Mutations at the interface between a nanobody and a DUF488 domain-containing protein

The nanobody covered a surface of the DUF488 domain-containing protein where a loop bearing histidine and tryptophan lay beside a helix of mixed aliphatic and polar residues. All structures and binding effects described here were computed, and however plausible, none was measured.

Target sequence: MDIRLKRAYDHAARSDGPRILVDRIWPRGVAKEDADIAHWLKGLAPSSELRKWFGHDPDRWPGFRDRYFKELKSDGAAEDLDLFRQILKEHKRVTLVFAAKDTDHNNAVALRDFALSDQL

Starting nanobody: QLQLVESGGGLVQAGGSMRLSCAASGTLSIYAVGWHRQAPGKQRELVARILLSTTKYDDSVKGRFTISRDNTKNTVYLQMNSLKVEDTAVYYCAADTYVSGGGPPLKEYWGQGTQVTVSS

Here is the predicted structure of the unmutated complex.
Amino acid sequence: MDIRLKRAYDHAARSDGPRILVDRIWPRGVAKEDADIAHWLKGLAPSSELRKWFGHDPDRWPGFRDRYFKELKSDGAAEDLDLFRQILKEHKRVTLVFAAKDTDHNNAVALRDFALSDQL
Amino acid sequence: QLQLVESGGGLVQAGGSMRLSCAASGTLSIYAVGWHRQAPGKQRELVARILLSTTKYDDSVKGRFTISRDNTKNTVYLQMNSLKVEDTAVYYCAADTYVSGGGPPLKEYWGQGTQVTVSS
């Protein structure tokens, strides 16, 4: 299973496979026609409370990751997680799209980690 | 870019059966695909929808219509049984990007429509 990550502000490519937006809010300044998003799975985004607490602070990354994994296992994410499992089953490659500037410590990174672990 | 072509419409007597086909010019499996219909003087309405393995039907057609997908042919079908005069309409195939929580799709593609006429 090939799960790639790409910022919403980077150029979409056919080699991305299905492009899945995993943020709760549409990325500012990105035209919807140009983003080439196949699925917008808002239920896979971290809660507003968790996002605000994290504040893109690298020192909070382990705590963010642990809390986010618990949110993915909750009822609130269940429907979108089922869809995500089906997408991964039907496609050899997908790209998770996100807006954050920090490409190492963001929700898309954590979601890929979750999906590649036994927890999916 | 994605082109959809409906076929299989025509004239049928009440109580009869008909199968509509929606052939796509490219990969259809990444989209939510729906059949819509529009009777003369009425608004277009969703009849049936398929996303991955999940199907949904309008109450007026439950138990009579079945939507299905053949990913090897990039084709979605609508099997219509026990047809009624009220089913008379132009039937449209549409594919759209999925957005969680029932929001408007980011992109929609529509076919040209195929006429279904049910005579008494």
């Amino acid at each position: 299973m090939d799960i790639r990550l790409k910022r919403a502000y980077d150029h979409a490519a056919r080699s991305d496979g299905p492009r899945i937006l995993v943020d709760r809010i549409w990325p500012r300044g990105v035209a919807k026609e140009d983003a080439d998003i196949a699925h917008w799975l808002k239920g896979l985004a971290p809660s507003s409370e968790l996002r605000k607490w994290f504040g893109h602070d690298p020192d909070r990354w382990p705590g963010f990751r642990d809390r986010y994994f618990k949110e993915l296992k909750s009822d609130g994410a269940a429907e979108d997680l089922d869809l995500f499992r089906q997408i991964l089953k039907e496609h050899k490659r997908v790209t998770l799209v996100f807006a954050a500037k920090d490409t190492d410590h963001n929700n898309a990174v954590a979601l890929r980690d979750f999906a590649l672990s036994d927890q999916l | 870019q994605l082109q959809l072509v409906e076929s299989g419409g025509g004239l049928v007597q009440a109580g009869g059966s008909m199968r509509l086909s929606c052939a796509a010019s490219g990969t259809l499996s990444i989209y939510a695909v729906g059949w819509h219909r529009q009777a003369p003087g009425k608004q277009r309405e969703l009849v049936a929808r398929i996303l991955l393995s999940t199907t949904k039907y309008d109450d007026s057609v439950k138990g009579r219509f079945t939507i299905s997908r053949d990913n090897t042919k990039n084709t979605v079908y609508l099997q219509m049984n026990s047809l009624k005069v009220e089913d008379t309409a132009v039937y449209y195939c549409a594919a759209d990007t999925y957005v969680s929580g029932g929001g408007p799709p980011l992109k929609e593609y529509w076919g040209q429509g195929t006429q279904v006429t049910v005579s008494s």

Residues are numbered sequentially along each chain, without an antibody scheme. Initially, the binder's CDR3 ran along target Trp40, CDR2 met the helix at Leu83, Gln86 and Ile87, and CDR1 lay near target Pro18. Each variant carried mutations in the working design, the best nanobody up to that point.

1. Leucine in place of Ile30, tyrosine in place of Ser53 and serine in place of Val99 altered residues that touched, respectively, target Pro18, Ala38, His39 and His91; Gln86; and Trp40. Predicted binding was far weaker. Tyr53 hydrogen-bonded to target Glu90 while binder Arg69 lost its salt bridge to that residue, possibly a poor exchange.

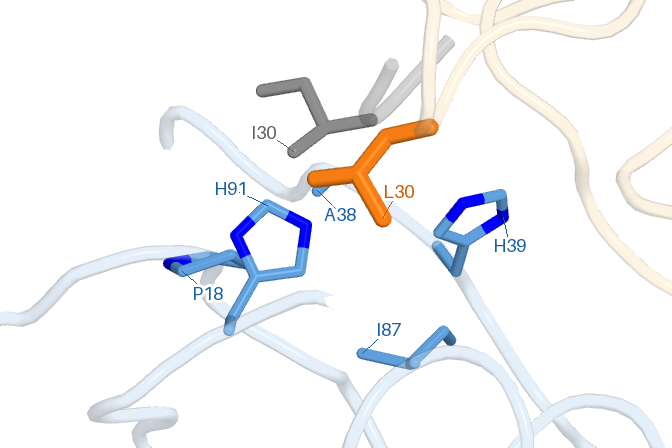
Leucine (orange) in place of Ile30 (gray), with target residues including Pro18, His39 and His91 in blue. Only one of the repeated predictions is pictured each time, with dashes for its possible hydrogen bonds; the discussion ignores those that don't recur across predictions.

2. Leucine in place of Ile30, beside target Pro18, came with proline in place of Ala32, which had no steady contact, and serine in place of Thr54, which grazed target Gln86. The variant was predicted to bind far worse. It could not be placed reliably; proline may have distorted CDR1.

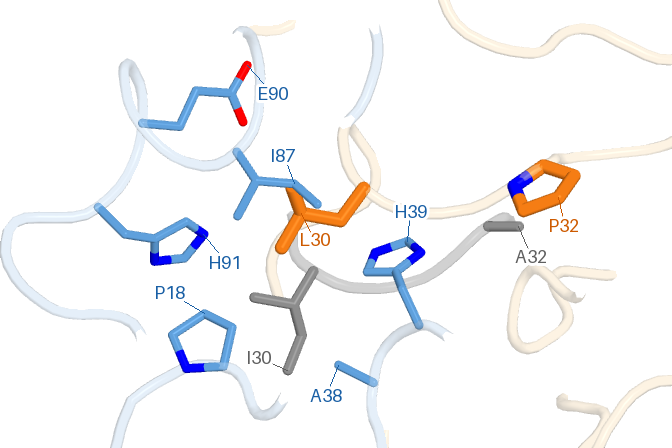
Leucine in place of Ile30 and proline in place of Ala32, with target Pro18, His39 and His91.

3. Threonine was tried in place of Gly103, a CDR3 residue without a steady target contact. The modelled interaction got weaker. Thr103 hydrogen-bonded to target Lys42, but binder Ser53 lost its backbone hydrogen bond to target Gln86, which may have outweighed the gain in this pose.

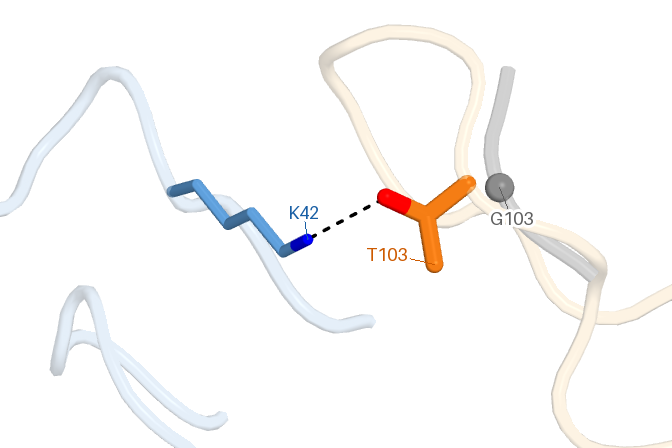
Threonine in place of Gly103, with target Lys42.

4. Phenylalanine in place of Leu52, which rested against target Leu83, Gln86 and Ile87, accompanied leucine in place of Ile30 and threonine in place of Val99, neighbours of target Pro18 and Trp40. Predicted binding was weaker. Phe52 additionally reached target Glu90 and Thr99 stayed on Trp40, while Leu30 lacked the Ala38 contact. These modest differences offered no clear explanation.

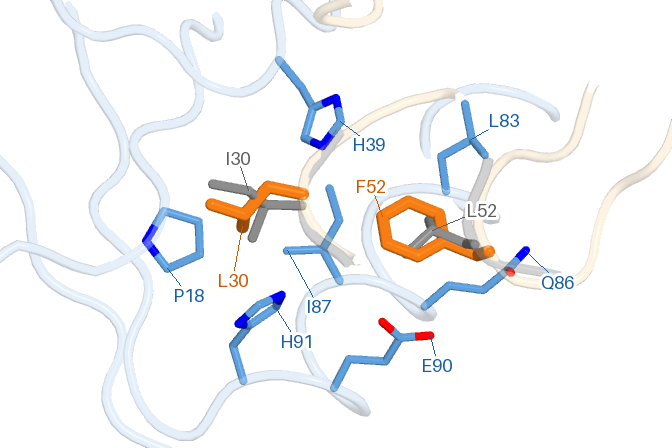
Leucine in place of Ile30 and phenylalanine in place of Leu52, with target Pro18, Leu83, Gln86 and Ile87.

5. This variant had isoleucine in place of Thr97, serine in place of Tyr98 and tryptophan in place of Lys107. Thr97 had touched target Ala38, and Lys107 target Glu33; Tyr98 had lain against His39, Leu41 and Leu83 and paired backbones with Trp40. The combination was computed to be highly unfavorable. No dependable pose emerged, perhaps because serine could not span loop and helix as the aromatic ring had.

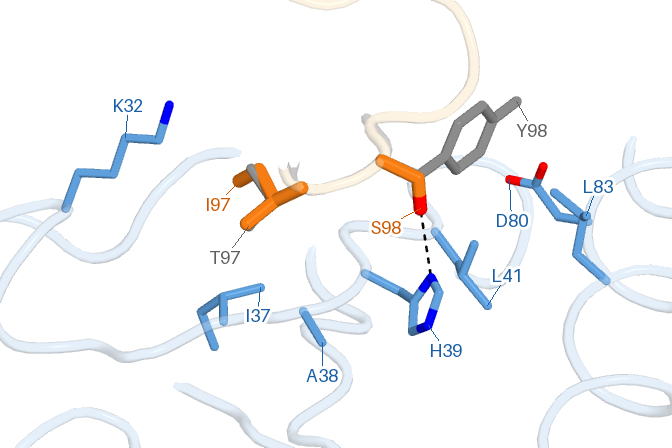
Serine in place of Tyr98 and isoleucine in place of Thr97, with target Ala38, His39, Leu41 and Leu83.

6. Glycine in place of Leu51, which contacted target Leu83, joined leucine in place of Ile30 and threonine in place of Val99, beside target Pro18 and Trp40. Together they were predicted to destabilize the complex greatly. The pose was uncertain, and removing a hydrophobic side chain from the helix face was a plausible cause.

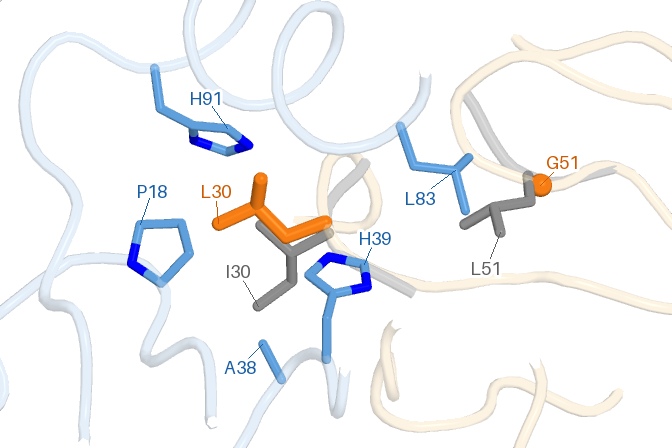
Leucine in place of Ile30 and glycine in place of Leu51, overlaid on the earlier pose, with target Pro18, His39 and Leu83.

7. Methionine in place of Ser100 changed a residue that hydrogen-bonded to target Asp80 and the backbone of Trp40 and Lys42. Predicted binding was much weaker. No reliable arrangement was found, suggesting that this polar niche needed a small hydroxyl-bearing side chain.

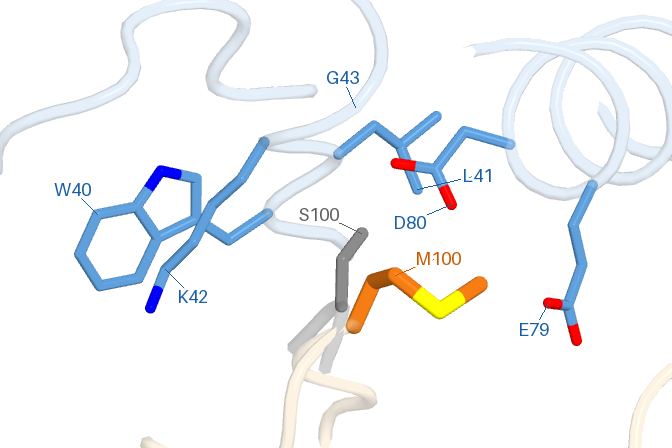
Methionine in place of Ser100, with target Trp40, Lys42 and Asp80.

8. Serine in place of Thr97, which touched target Ala38, was combined with leucine in place of Ile30 and phenylalanine in place of Leu52, near target Pro18 and the helix. The variant was predicted to bind worse. Binder Lys107 gained a salt bridge to target Asp36, but Phe52 kept only Leu83, and binder Leu51, Ser53 and Arg69 lost helix contacts. A loosened hold on the helix probably dominated.

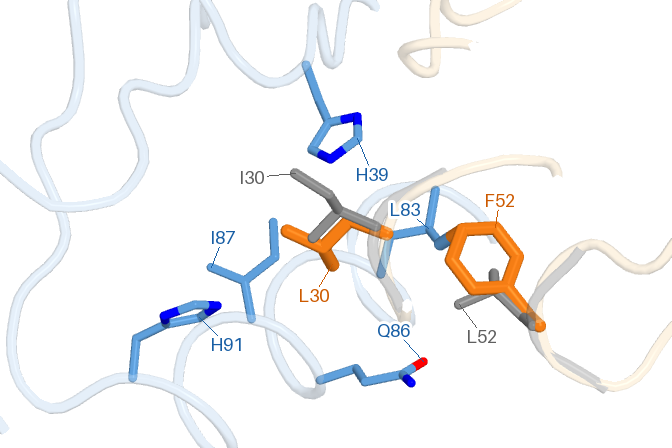
Leucine in place of Ile30 and phenylalanine in place of Leu52, with the old binder overlaid on the new pose beside target His39, Leu83 and Ile87.

9. The mutations were arginine in place of Ser29, which brushed target Glu90 and His91, aspartate in place of Tyr98, which lay on target His39, Leu41 and Leu83, and phenylalanine in place of Val99, next to target Trp40. The modelled interaction got far weaker. Its geometry was unresolved; a carboxylate among leucines may have been costly.

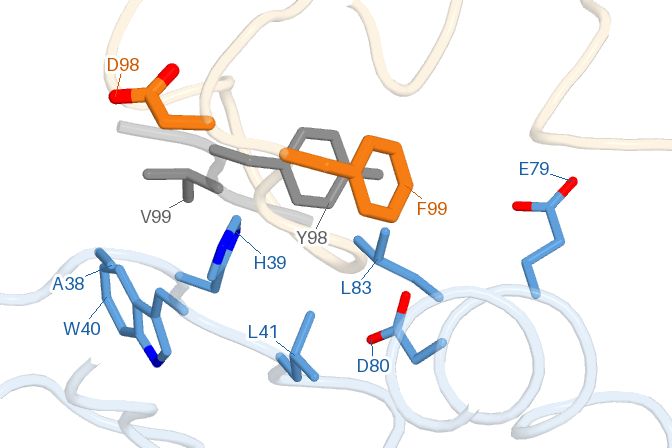
Aspartate in place of Tyr98 and phenylalanine in place of Val99, with target Trp40, Leu41 and Leu83.

10. Leucine in place of Ile30 and valine in place of Thr97, both touching target Ala38, came with serine in place of Glu108, which had no steady contact. Predicted binding was stronger, and this became the working design. Leu30 retained target Pro18, His39 and His91, while Val97 only grazed Ile37 and Ala38. Binder Thr54 gained a hydrogen bond to target Gln86 and binder Val99 reached Lys42, perhaps offsetting the lost salt bridge from binder Arg69 to Glu90. No single mutation could be credited.

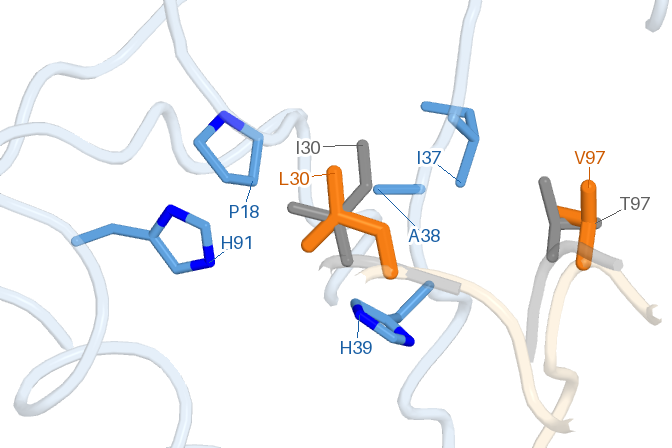
Leucine in place of Ile30 and valine in place of Thr97, with target Pro18, Ile37, Ala38 and His91.

11. The new working design received isoleucine in place of Leu52, valine in place of Thr54 and lysine in place of Tyr98. The old residues had respectively lain along the target helix, hydrogen-bonded to Gln86, and contacted Trp40, Leu41 and Leu83. This set was computed to be very unfavorable. No trustworthy pose resulted; a charge near the leucines and loss of the Thr54 hydroxyl were both possible causes.

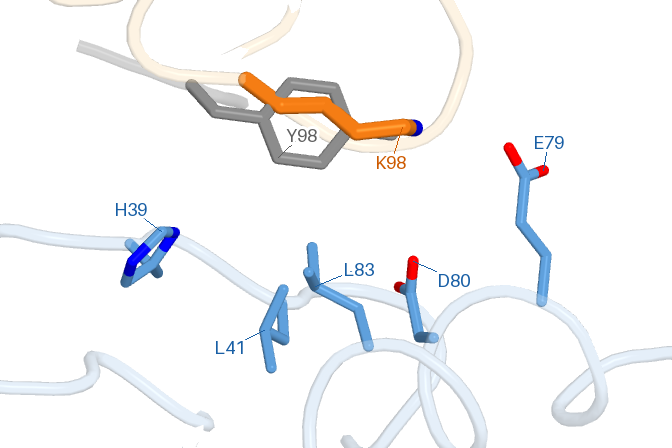
Lysine in place of Tyr98, with target His39, Leu41 and Leu83.

12. Aspartate in place of Leu51 and valine in place of Thr54 changed the partners of target Leu83 and Gln86, while isoleucine in place of Leu106 changed a residue nestled among target Trp26, Lys32, Ile37 and Trp40. The variant was predicted to bind much worse. Its placement was uncertain, but aspartate probably suited the hydrophobic Leu83 poorly.

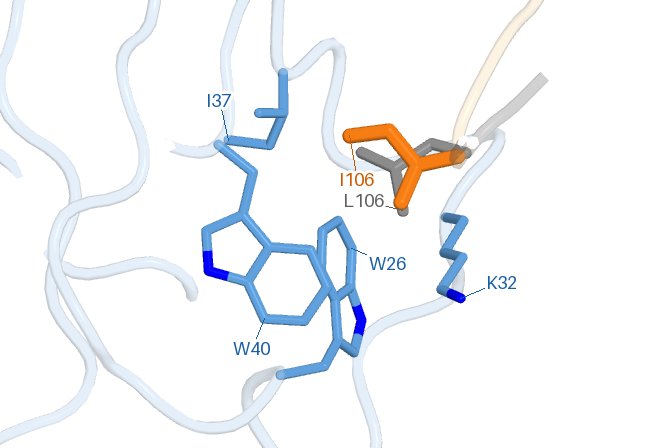
Isoleucine in place of Leu106, with target Trp26, Lys32, Ile37 and Trp40.

13. Threonine in place of Leu30, valine in place of Leu52 and asparagine in place of Asp96 were introduced together. Leu30 had touched target Pro18, His39 and His91, Leu52 had touched Leu83, Gln86 and Ile87, and Asp96 had no steady partner. The mutations were predicted to stabilize the complex and were carried forward. The pose shifted, bringing Thr30 onto target Leu83, Gln86 and Ile87, and Val52 onto Asp82 and Leu83. Binder Ser29 hydrogen-bonded to target Glu90, and target Glu79 gained a salt bridge from binder Arg49 and contact with Leu51. This broader coverage of the helix apparently outweighed the hydrogen bonds to Gln86 lost by binder Ser53 and Thr54.

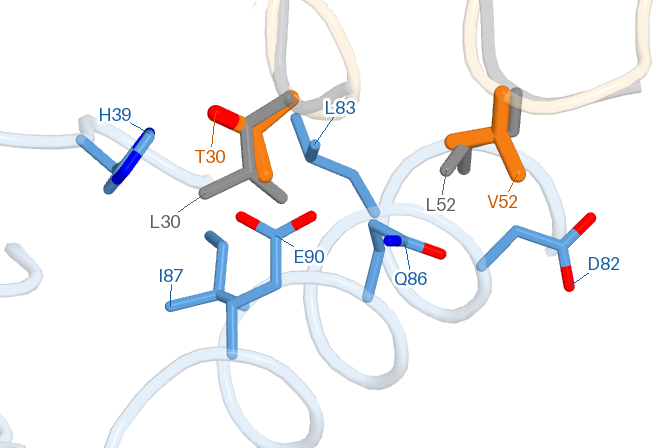
Threonine in place of Leu30 and valine in place of Leu52, with the old binder overlaid on the new pose beside target Asp82, Leu83, Gln86 and Ile87.

14. Proline in place of Ala32 and serine in place of Gly103, neither previously in steady contact, accompanied threonine in place of Val97, which skimmed target Ala38 and His39. Predicted binding was far weaker. The binder moved again: Pro32 met target His39, Thr97 hydrogen-bonded to the Ile37 backbone, and Ser103 grazed Lys42. Binder Ser29 lost target Glu90, and Thr30 lost Leu83 and Ile87, suggesting that drawing CDR1 away from the helix was costly.

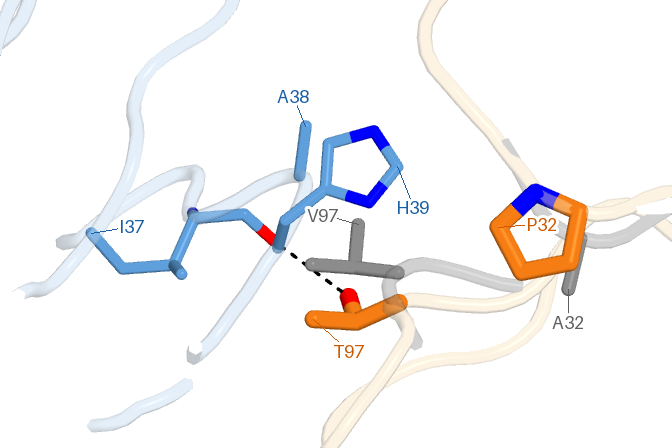
Threonine in place of Val97 and proline in place of Ala32, with the old binder overlaid on the new pose beside target Ile37, Ala38 and His39.

15. This variant carried glycine in place of Leu51, which contacted target Glu79 and Leu83, serine in place of Val97, at the edge of target Ala38 and His39, and threonine in place of Val99, which rested on target Trp40 and Lys42. The modelled interaction got much weaker. As in variant 6, no pose was convincing, plausibly through lost hydrophobic contact.

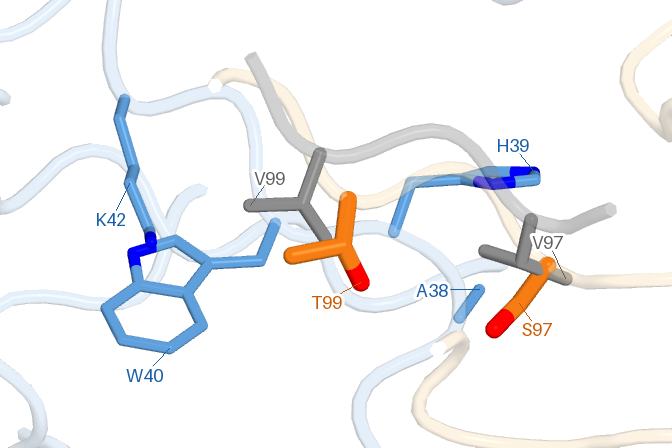
Threonine in place of Val99 and serine in place of Val97, with target Ala38, His39, Trp40 and Lys42.

16. Threonine in place of Ser29, lysine in place of Arg49 and tyrosine in place of Ser100 altered polar links to, respectively, target Glu90; Glu79; and Gly43 and Asp80. They were predicted to destabilize the complex severely. The binder could not be positioned with confidence; tyrosine, like methionine, may have been too bulky at position 100.

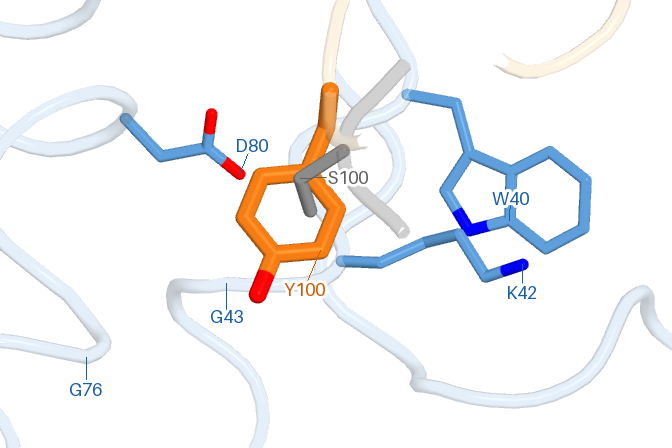
Tyrosine in place of Ser100, with target Lys42, Gly43 and Asp80.

17. Threonine in place of Gly103, which still lacked a steady contact, was tried in the current working design. The variant was predicted to bind better and was retained. Thr103 hydrogen-bonded to target Lys42, as in variant 3, but now also lay against Trp40. The intervening mutations and shifted pose probably let threonine use both its hydroxyl and its nonpolar surface.

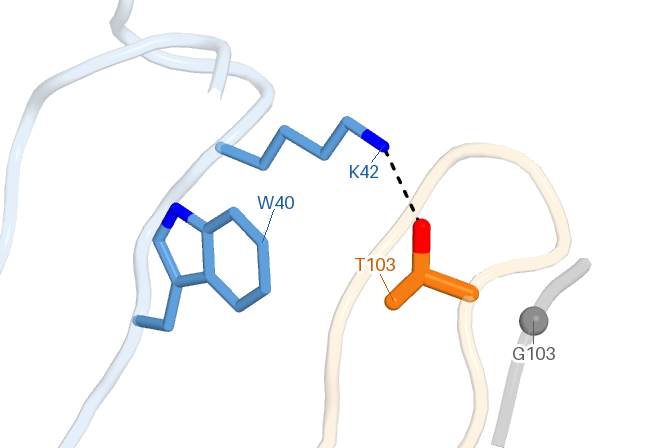
Threonine in place of Gly103, with target Trp40 and Lys42.

Variant 17 was the best overall, with a confidently modelled interface and far stronger predicted binding than the starting nanobody, from which it differed by Thr30, Val52, Asn96, Val97, Thr103 and Ser108.

Final nanobody: QLQLVESGGGLVQAGGSMRLSCAASGTLSTYAVGWHRQAPGKQRELVARILVSTTKYDDSVKGRFTISRDNTKNTVYLQMNSLKVEDTAVYYCAANVYVSGGTPPLKSYWGQGTQVTVSS

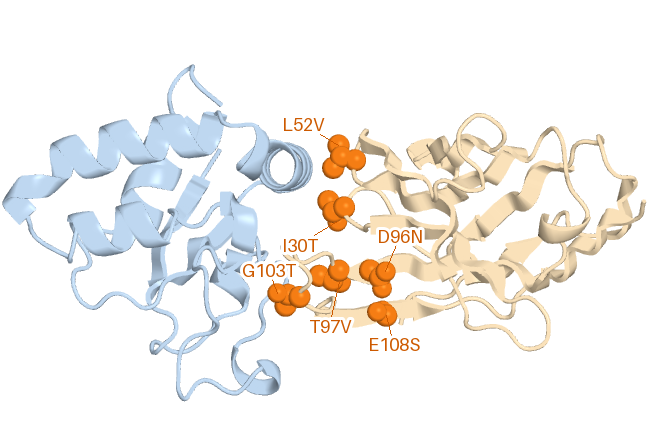
The final complex, with the target pale blue, the binder pale orange and side chains that differ from the start as orange spheres.

The predictions favored a binder that held helix and loop together. On the helix, they favored compact or aliphatic side chains at binder Thr30, Leu51 and Val52 around target Leu83, bordered by partners for the target's acidic residues: Arg49, Lys56 and Tyr98 for Glu79, Ser53 for Asp82, and Ser29 for Glu90. Around target Trp40 and Lys42, they favored aliphatic Val99 and Leu106, a small Ser100 hydrogen-bonded to the target backbone, and Thr103 where the pose let it reach Trp40. They disfavored bulk at binder position 100 and, on the evidence of combined mutations only, loss of the aromatic ring at 98, glycine or aspartate at 51, phenylalanine at 52, polar residues at 99 and proline at 32.